The target is the CRISPR type III-B/RAMP module-associated protein Cmr5 from an unclassified Paenibacillus, possibly just one domain of it.

Target sequence: MNSLEQQYAVKVLSCMNEVLNNEEKFMVDYGRLCHKFPYMVLTNGLRLTVAFYQGKGKKDKAYSIFIKDLGEVLDLTAWNEMMNKGVGPADYRMLTMRSLKAAAWFKRYAQTILQVDSDDDSTISTPELKDLQAPRATDGGA

Starting nanobody binder, numbered sequentially along the chain: QVQLVESGGGLVQAEGSLRLSCLVSGDISSFTFMGWYRQAPGKQREFVARITIFGSLNYADSVRGRFTISKDNSKKTLYLQMGSLQPEDTAVYYCRLLTRSDYWGQGTQVTVSS

Folding the sequences together gives this model.
């Protein structure tokens, strides 16, 4: 793991710490966005993905906080400055690669720290995400 | 396999104090948080307090300032110190450990008399 990836891992871990101080619904929503972001970049490109998250973030804090956190991990002053003003094709491609590398840490920690799985073909239906009437053990010991 | 056993519940007068314990047995190799929930008669289970994997403490507004969550790693025990107890705090209190699996204890009754 190179120095840049170590830096991303530490910064993303700090983001996860803040996320865990929020309501469980926010934690789940944020974790789902961590999984979706790299897929959307690969499908639609970085510019459209960031614009989509910023637009949704006007009404949904998980989107706005995720995109703000990613920008801070990447040491961006502002997304709009890096996306619109004077950015050449090589710089844009480099920002896209950096964004995907950082987002991989978000995705990893969403899975391992937040316990939020990818929901590409599943729903979040584990008991820890719902109000339960009675406790039960679900982790098999056999 | 992880087991959670609550203890320390009972009958206490209003304005009194009580300390709940939750002994965690088995392997807790990764977790997101450990905490307490409660369920009053005829109501849904509600969040009370938790400790995150990073050591942060979170409380429901209804208990903030009156309850304190803590843990002792050497004893594998989670605690809930409850002060200034009111009849509205009457409930079954459940210990929870969230990992890849969601573990719950059997509950301990807390009854606060006026």
């Amino acid at each position: 793991m190179n120095s840049l990836e170590q830096q991303y891992a530490v910064k993303v871990l700090s983001c996860m710490n803040e996320v865990l101080n929020n309501e469980e619904k926010f934690m789940v929503d944020y974790g789902r966005l961590c999984h979706k972001f790299p897929y959307m970049v690969l499908t639609n490109g970085l510019r459209l993905t960031v614009a989509f998250y910023q637009g949704k973030g006007k009404k949904d804090k998980a989107y706005s906080i995720f995109i703000k956190d990613l920008g801070e991990v990447l040491d961006l002053t502002a997304w709009n400055e890096m996306m619109n003003k004077g950015v050449g094709p090589a710089d844009y491609r480099m920002l896209t690669m950096r964004s995907l590398k950082a987002a991989a840490w978000f995705k990893r920690y969403a899975q391992t720290i937040l316990q939020v799985d990818s929901d590409d073909d599943s729903t979040i239906s584990t008991p820890e995400l719902k109000d339960l009437q009675a406790p039960r053990a679900t982790d098999g010991g056999a | 396999q992880v087991q959670l056993v609550e203890s320390g519940g009972g009958l206490v007068q209003a304005e009194g104090s009580l300390r709940l314990s939750c002994l965690v047995s088995g392997d807790i190799s990764s977790f997101t948080f450990m905490g307490w929930y409660r369920q009053a008669p005829g109501k849904q289970r509600e969040f009370v307090a938790r400790i995150t994997i990073f050591g942060s403490l979170n409380y429901a507004d209804s208990v903030r300032g009156r309850f304190t969550i803590s843990k002792d790693n050497s004893k594998k025990t989670l605690y809930l110190q409850m002060g200034s107890l009111q009849p509205e705090d009457t409930a079954v209190y459940y210990c929870r450990l969230l990992t890849r699996s969601d573990y719950w204890g059997q509950g301990t009754q807390v009854t606060v008399s006026s």

Nothing here rests on measurement: every structure and every effect is a computed prediction.

## Step 1: position 33

Is F33→L expected to enhance or reduce affinity?

Prediction: Reduce it greatly. The binder's F33, in CDR1, only grazes target E24, yet with leucine no reliable binding arrangement emerges. So light a contact does not explain the loss, though the ring may support neighbouring binder side chains. The starting sequence remains the working design.

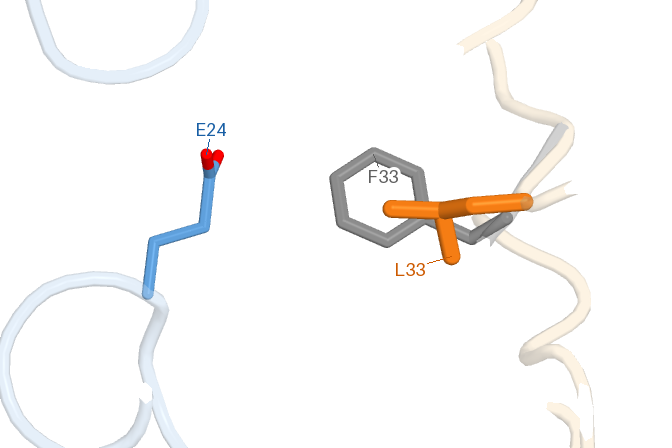
F33→L overlaid on the earlier pose near target E24, with the old side chain gray, the new one orange and target residues blue. These views use one predicted model apiece and draw its polar contacts as dashes; a bond that most other predictions lack is treated as absent in the text.

## Step 2: position 33

Does F33→M make the binder stickier to the target?

Prediction: No, far less sticky. Methionine is hydrophobic and flexible, but it too leaves the complex without a dependable pose. Both replacements lack a flat aromatic ring, which suggests that shape matters here as well as greasiness. F33 stays.

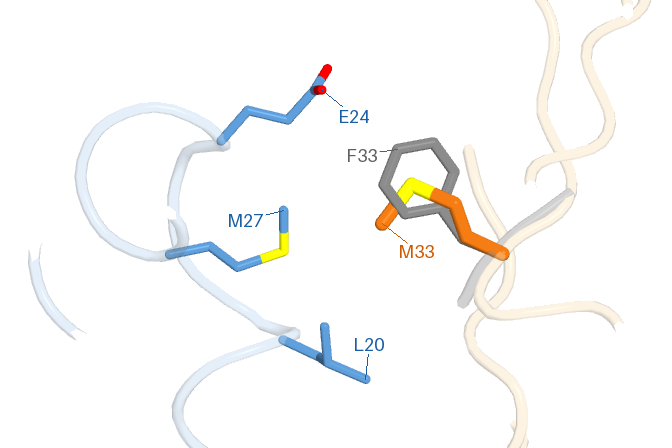
F33→M overlaid on the earlier pose, with target L20, E24 and M27.

## Step 3: position 52

With T52→W, would the binder hold the target more firmly?

Prediction: No, far less firmly. The binder's T52, in CDR2, rests against L20 on a target helix. With tryptophan the binder cannot be placed with confidence, perhaps because there is no room for so large a ring. The mutation is dropped.

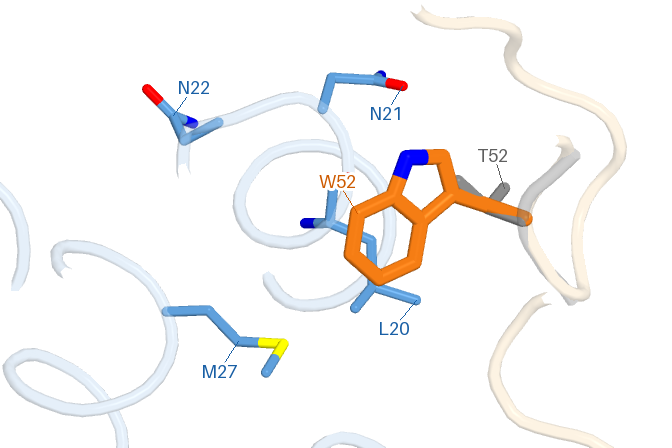
T52→W overlaid on the earlier pose, with target L20, N21, N22 and M27.

## Step 4: position 98

Is L98→F likely to be affinity-enhancing or affinity-reducing?

Prediction: Enhancing. The binder's L98, in CDR3, makes no lasting contact, whereas phenylalanine lies against target M27 and Q115. The longer side chain seems to bridge a gap, and methionine is a good partner for an aromatic ring. F98 enters the working design.

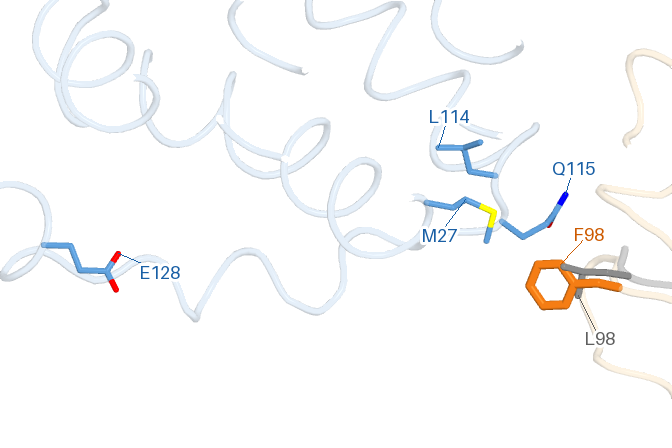
L98→F, with target M27, L114, Q115 and E128.

## Step 5: position 52

Does T52→I give a stickier binder?

Prediction: No, a much less sticky one. Isoleucine branches like threonine and might seem a natural match for target L20, but no trustworthy pose results. It is somewhat larger and has no hydroxyl, and either difference could be responsible. T52 stays.

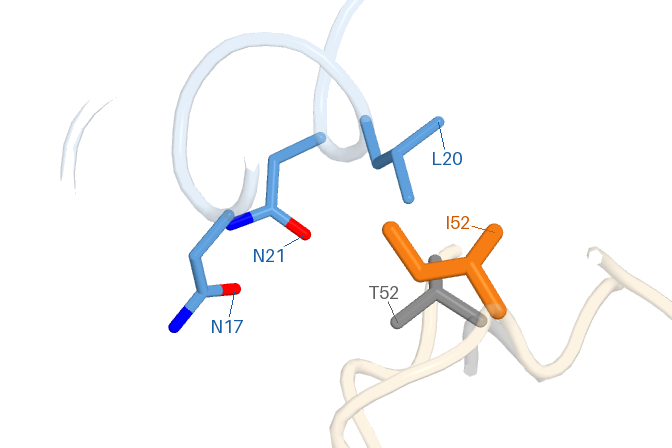
T52→I overlaid on the earlier pose, with target N17, L20 and N21.

## Step 6: position 98

Would F98→R give the binder a firmer hold?

Prediction: Yes, much firmer. In place of the ring's contacts with target M27 and Q115, arginine hydrogen-bonds to the backbone of L114 and Q115, where a target helix gives way to a loop. Helix ends often expose carbonyl oxygens, which suit a long, positively charged donor.

The binder's CDR1 gains too: S30 hydrogen-bonds to target Q115, and T32 both touches target L114 and bonds to its backbone. This wider network probably contributes to the improvement. R98 is carried forward in the working design.

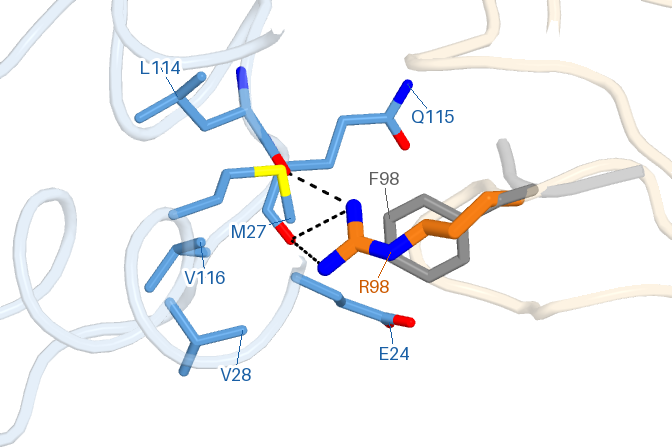
F98→R, with target E24, M27, V28, L114, Q115 and V116.

## Step 7: position 31

Should F31→L raise or lower affinity?

Prediction: Lower it sharply. The binder's F31 just brushes target Q115, and leucine makes no persistent contact. Nearby, binder S30 now bonds to Q115 through its backbone instead of its side chain, while binder T32 and R100 lose their hydrogen bonds to the backbone of target L114 and Q111, respectively. The ring may hold CDR1 in shape, so that its removal is felt elsewhere. F31 stays.

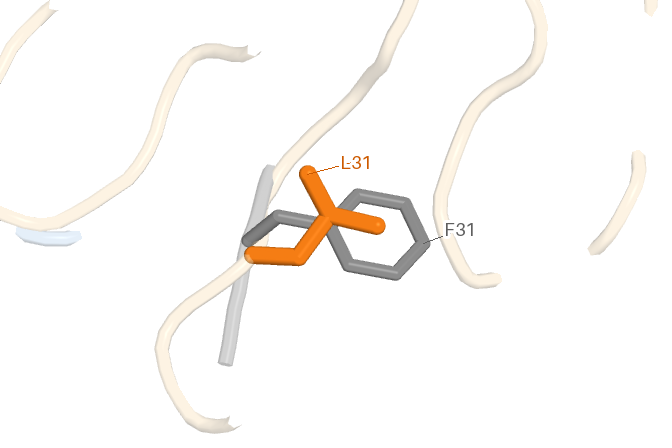
F31→L, with the old binder overlaid on the new pose and no target residue near enough to draw.

## Step 8: position 54

Is the binder stickier with F54→V?

Prediction: No, far less sticky. The binder's F54, in CDR2, covers a largely hydrophobic patch formed by target L13, M16, N17, L20 and I113. Valine reaches only N17 and L20. The binder shifts, and its T32 moves from target L20 to M27. Valine appears too short to fill the patch, and the mutation is dropped.

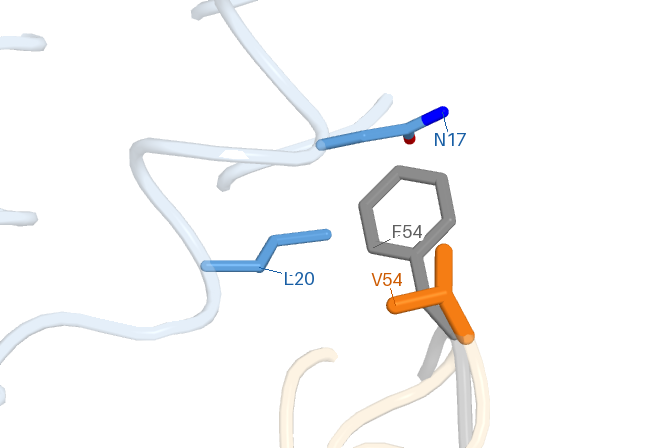
F54→V, with the old binder overlaid on the new pose, near target N17 and L20.

## Step 9: position 58

Would the binder grip more tightly with N58→I?

Prediction: No, about as tightly as before. The binder's N58, in CDR2, hydrogen-bonds to target N21, and isoleucine simply leans on that residue. The bond from binder S30 to target Q115 also disappears. The new contact may make up for these losses, or the bonds may be worth little. The working design keeps N58.

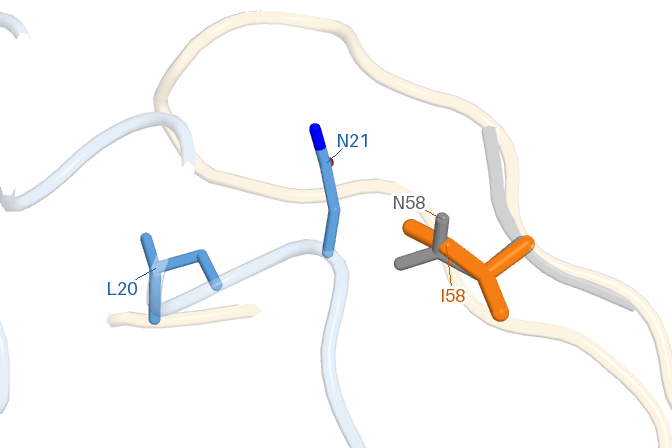
N58→I, with target L20 and N21.

## Step 10: position 58

Is N58→L expected to strengthen or weaken binding?

Prediction: Neither. Leucine also replaces the hydrogen bond to target N21 with simple contact, and binder S30 again lets go of target Q115. This position seems to accept either a polar or a nonpolar side chain of moderate size. N58 is retained.

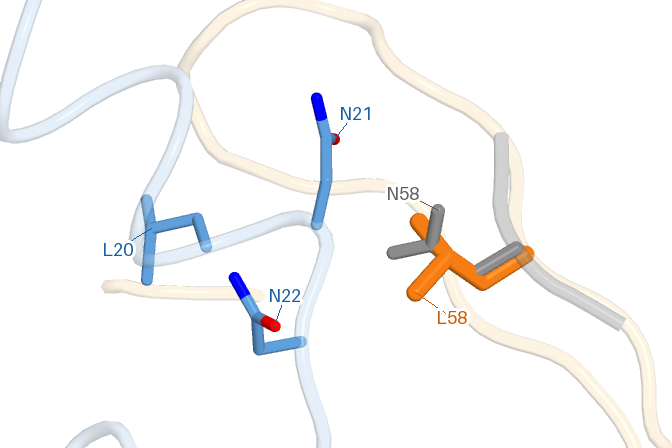
N58→L, with target L20, N21 and N22.

## Step 11: position 52

Does T52→D make the binder cling better?

Prediction: No, far worse. Aspartate would put a negative charge beside the hydrophobic target L20, and no credible pose is found. With bulky, aliphatic and acidic replacements all faring badly, the site appears to need threonine's particular mix of small size and uncharged polarity. T52 stays.

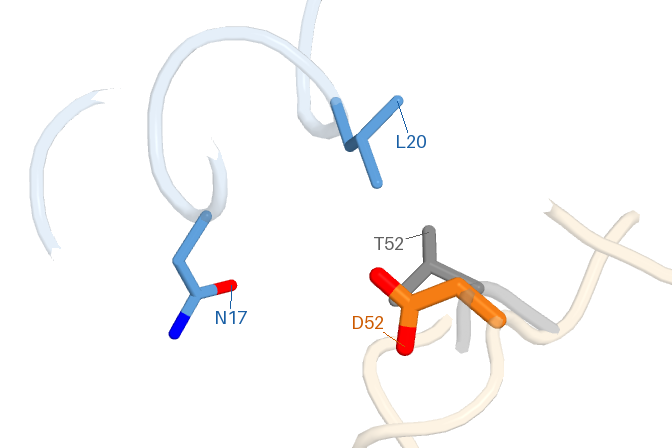
T52→D overlaid on the earlier pose, with target N17 and L20.

## Step 12: position 99

With T99→D, would the hold be firmer?

Prediction: No, much weaker. Threonine and aspartate at this CDR3 position both only skim target Q115. However, binder S30 loses its hydrogen bond to Q115, and binder T32 and R100 lose theirs to the backbone of target L114 and Q111. An acid between the binder's R98 and R100 may disturb the loop or be repelled by target D117, though the contacts do not establish either cause. The mutation is dropped.

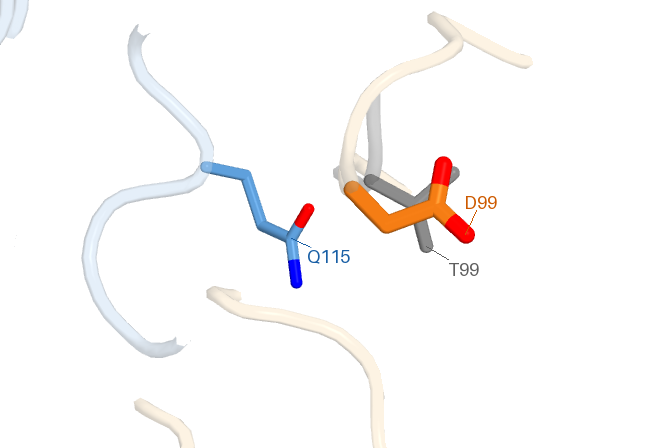
T99→D, with target Q115.

## Step 13: position 100

Is R100→K likely to enhance or reduce affinity?

Prediction: Neither. The binder's R100, in CDR3, lies along target Q115 and D117, forms a salt bridge with D117 and hydrogen-bonds to the backbone of Q111. Its own backbone bonds to Q115. Lysine gives up the Q111 bond and the packing against Q115 but keeps the rest, suggesting that positive charge matters more than arginine's exact shape. The working design keeps R100.

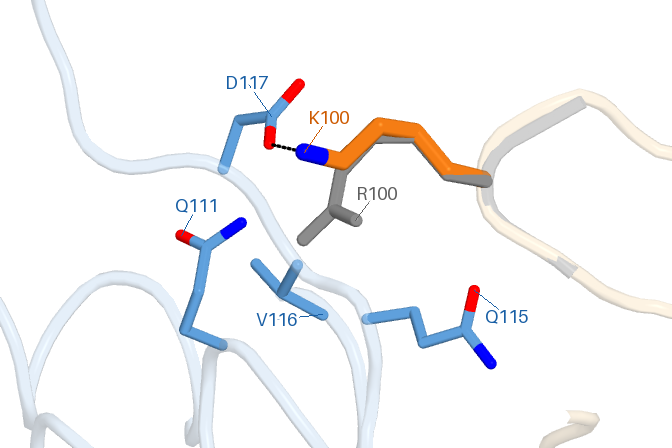
R100→K, with target Q111, Q115, V116 and D117.

## Step 14: position 54

Does F54→Y make for a stickier binder?

Prediction: No, a less sticky one. Tyrosine keeps contact with target N17, L20 and I113 but loses L13 and M16. Binder T32 slides from target L20 to M27, binder N58 loses its bond to target N21, and binder S30 switches to a backbone bond with target Q115. The added hydroxyl probably keeps the ring from settling into the hydrophobic patch. F54 stays.

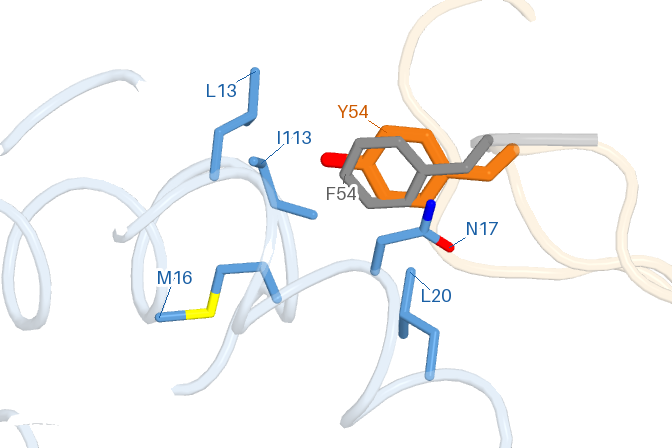
F54→Y, with target L13, M16, N17, L20 and I113.

## Step 15: position 32

Would T32→I let the binder hold on more firmly?

Prediction: No, less firmly. The binder's T32, in CDR1, touches target L20 and L114 and hydrogen-bonds to the backbone of I113 and L114. Isoleucine contacts target L20, M27 and Q115 but forms neither bond, and binder R98 also loses its bonds to the target backbone. Extra nonpolar contact apparently cannot replace this polar network. T32 stays.

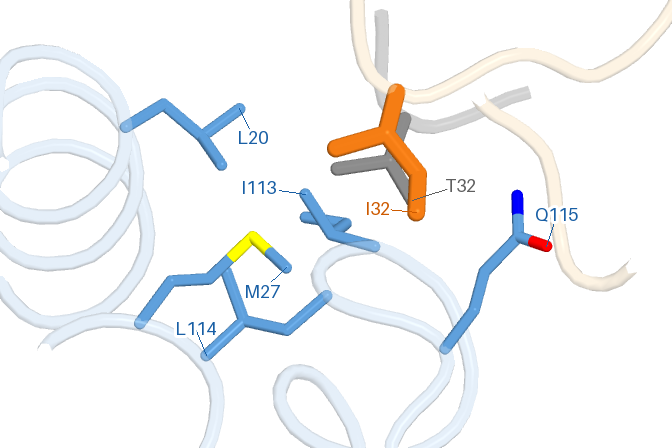
T32→I, with target L20, M27, I113, L114 and Q115.

## What this target wants

The best design is the one from step 6, whose only net mutation is L98→R. It is predicted to bind far better than the start, with a confidently modelled interface.

Final sequence: QVQLVESGGGLVQAEGSLRLSCLVSGDISSFTFMGWYRQAPGKQREFVARITIFGSLNYADSVRGRFTISKDNSKKTLYLQMGSLQPEDTAVYYCRLRTRSDYWGQGTQVTVSS

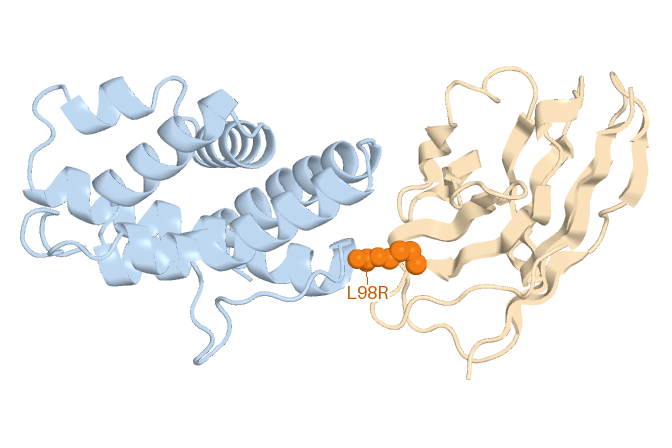
The whole final complex, with the target pale blue, the binder pale orange and the side chain that differs from the start as orange spheres.

The predictions favor hydrogen-bond donors facing the target backbone around I113, L114 and Q115, supplied by the binder's T32 and R98. They also favor phenylalanine at binder position 54, filling the patch around target L13, M16, L20 and I113, and threonine at 52, beside target L20. The binder's F33, which rests on target E24 and M27 in the final complex, and its F31 are both best left as rings.

Binder position 100 accepts arginine or lysine opposite target D117, and position 58 tolerates asparagine, isoleucine or leucine. Binder R96 forms a salt bridge with target E24, and binder R50 bonds to the backbone of target L20 and N22, but neither is tested by mutation.

On the binder, the predictions argue against aspartate at 52 or 99, extra bulk at 52, a smaller or more polar side chain at 54, and losing the hydroxyl at 32. They also urge caution with residues that hardly meet the target, since these may support the ones that do.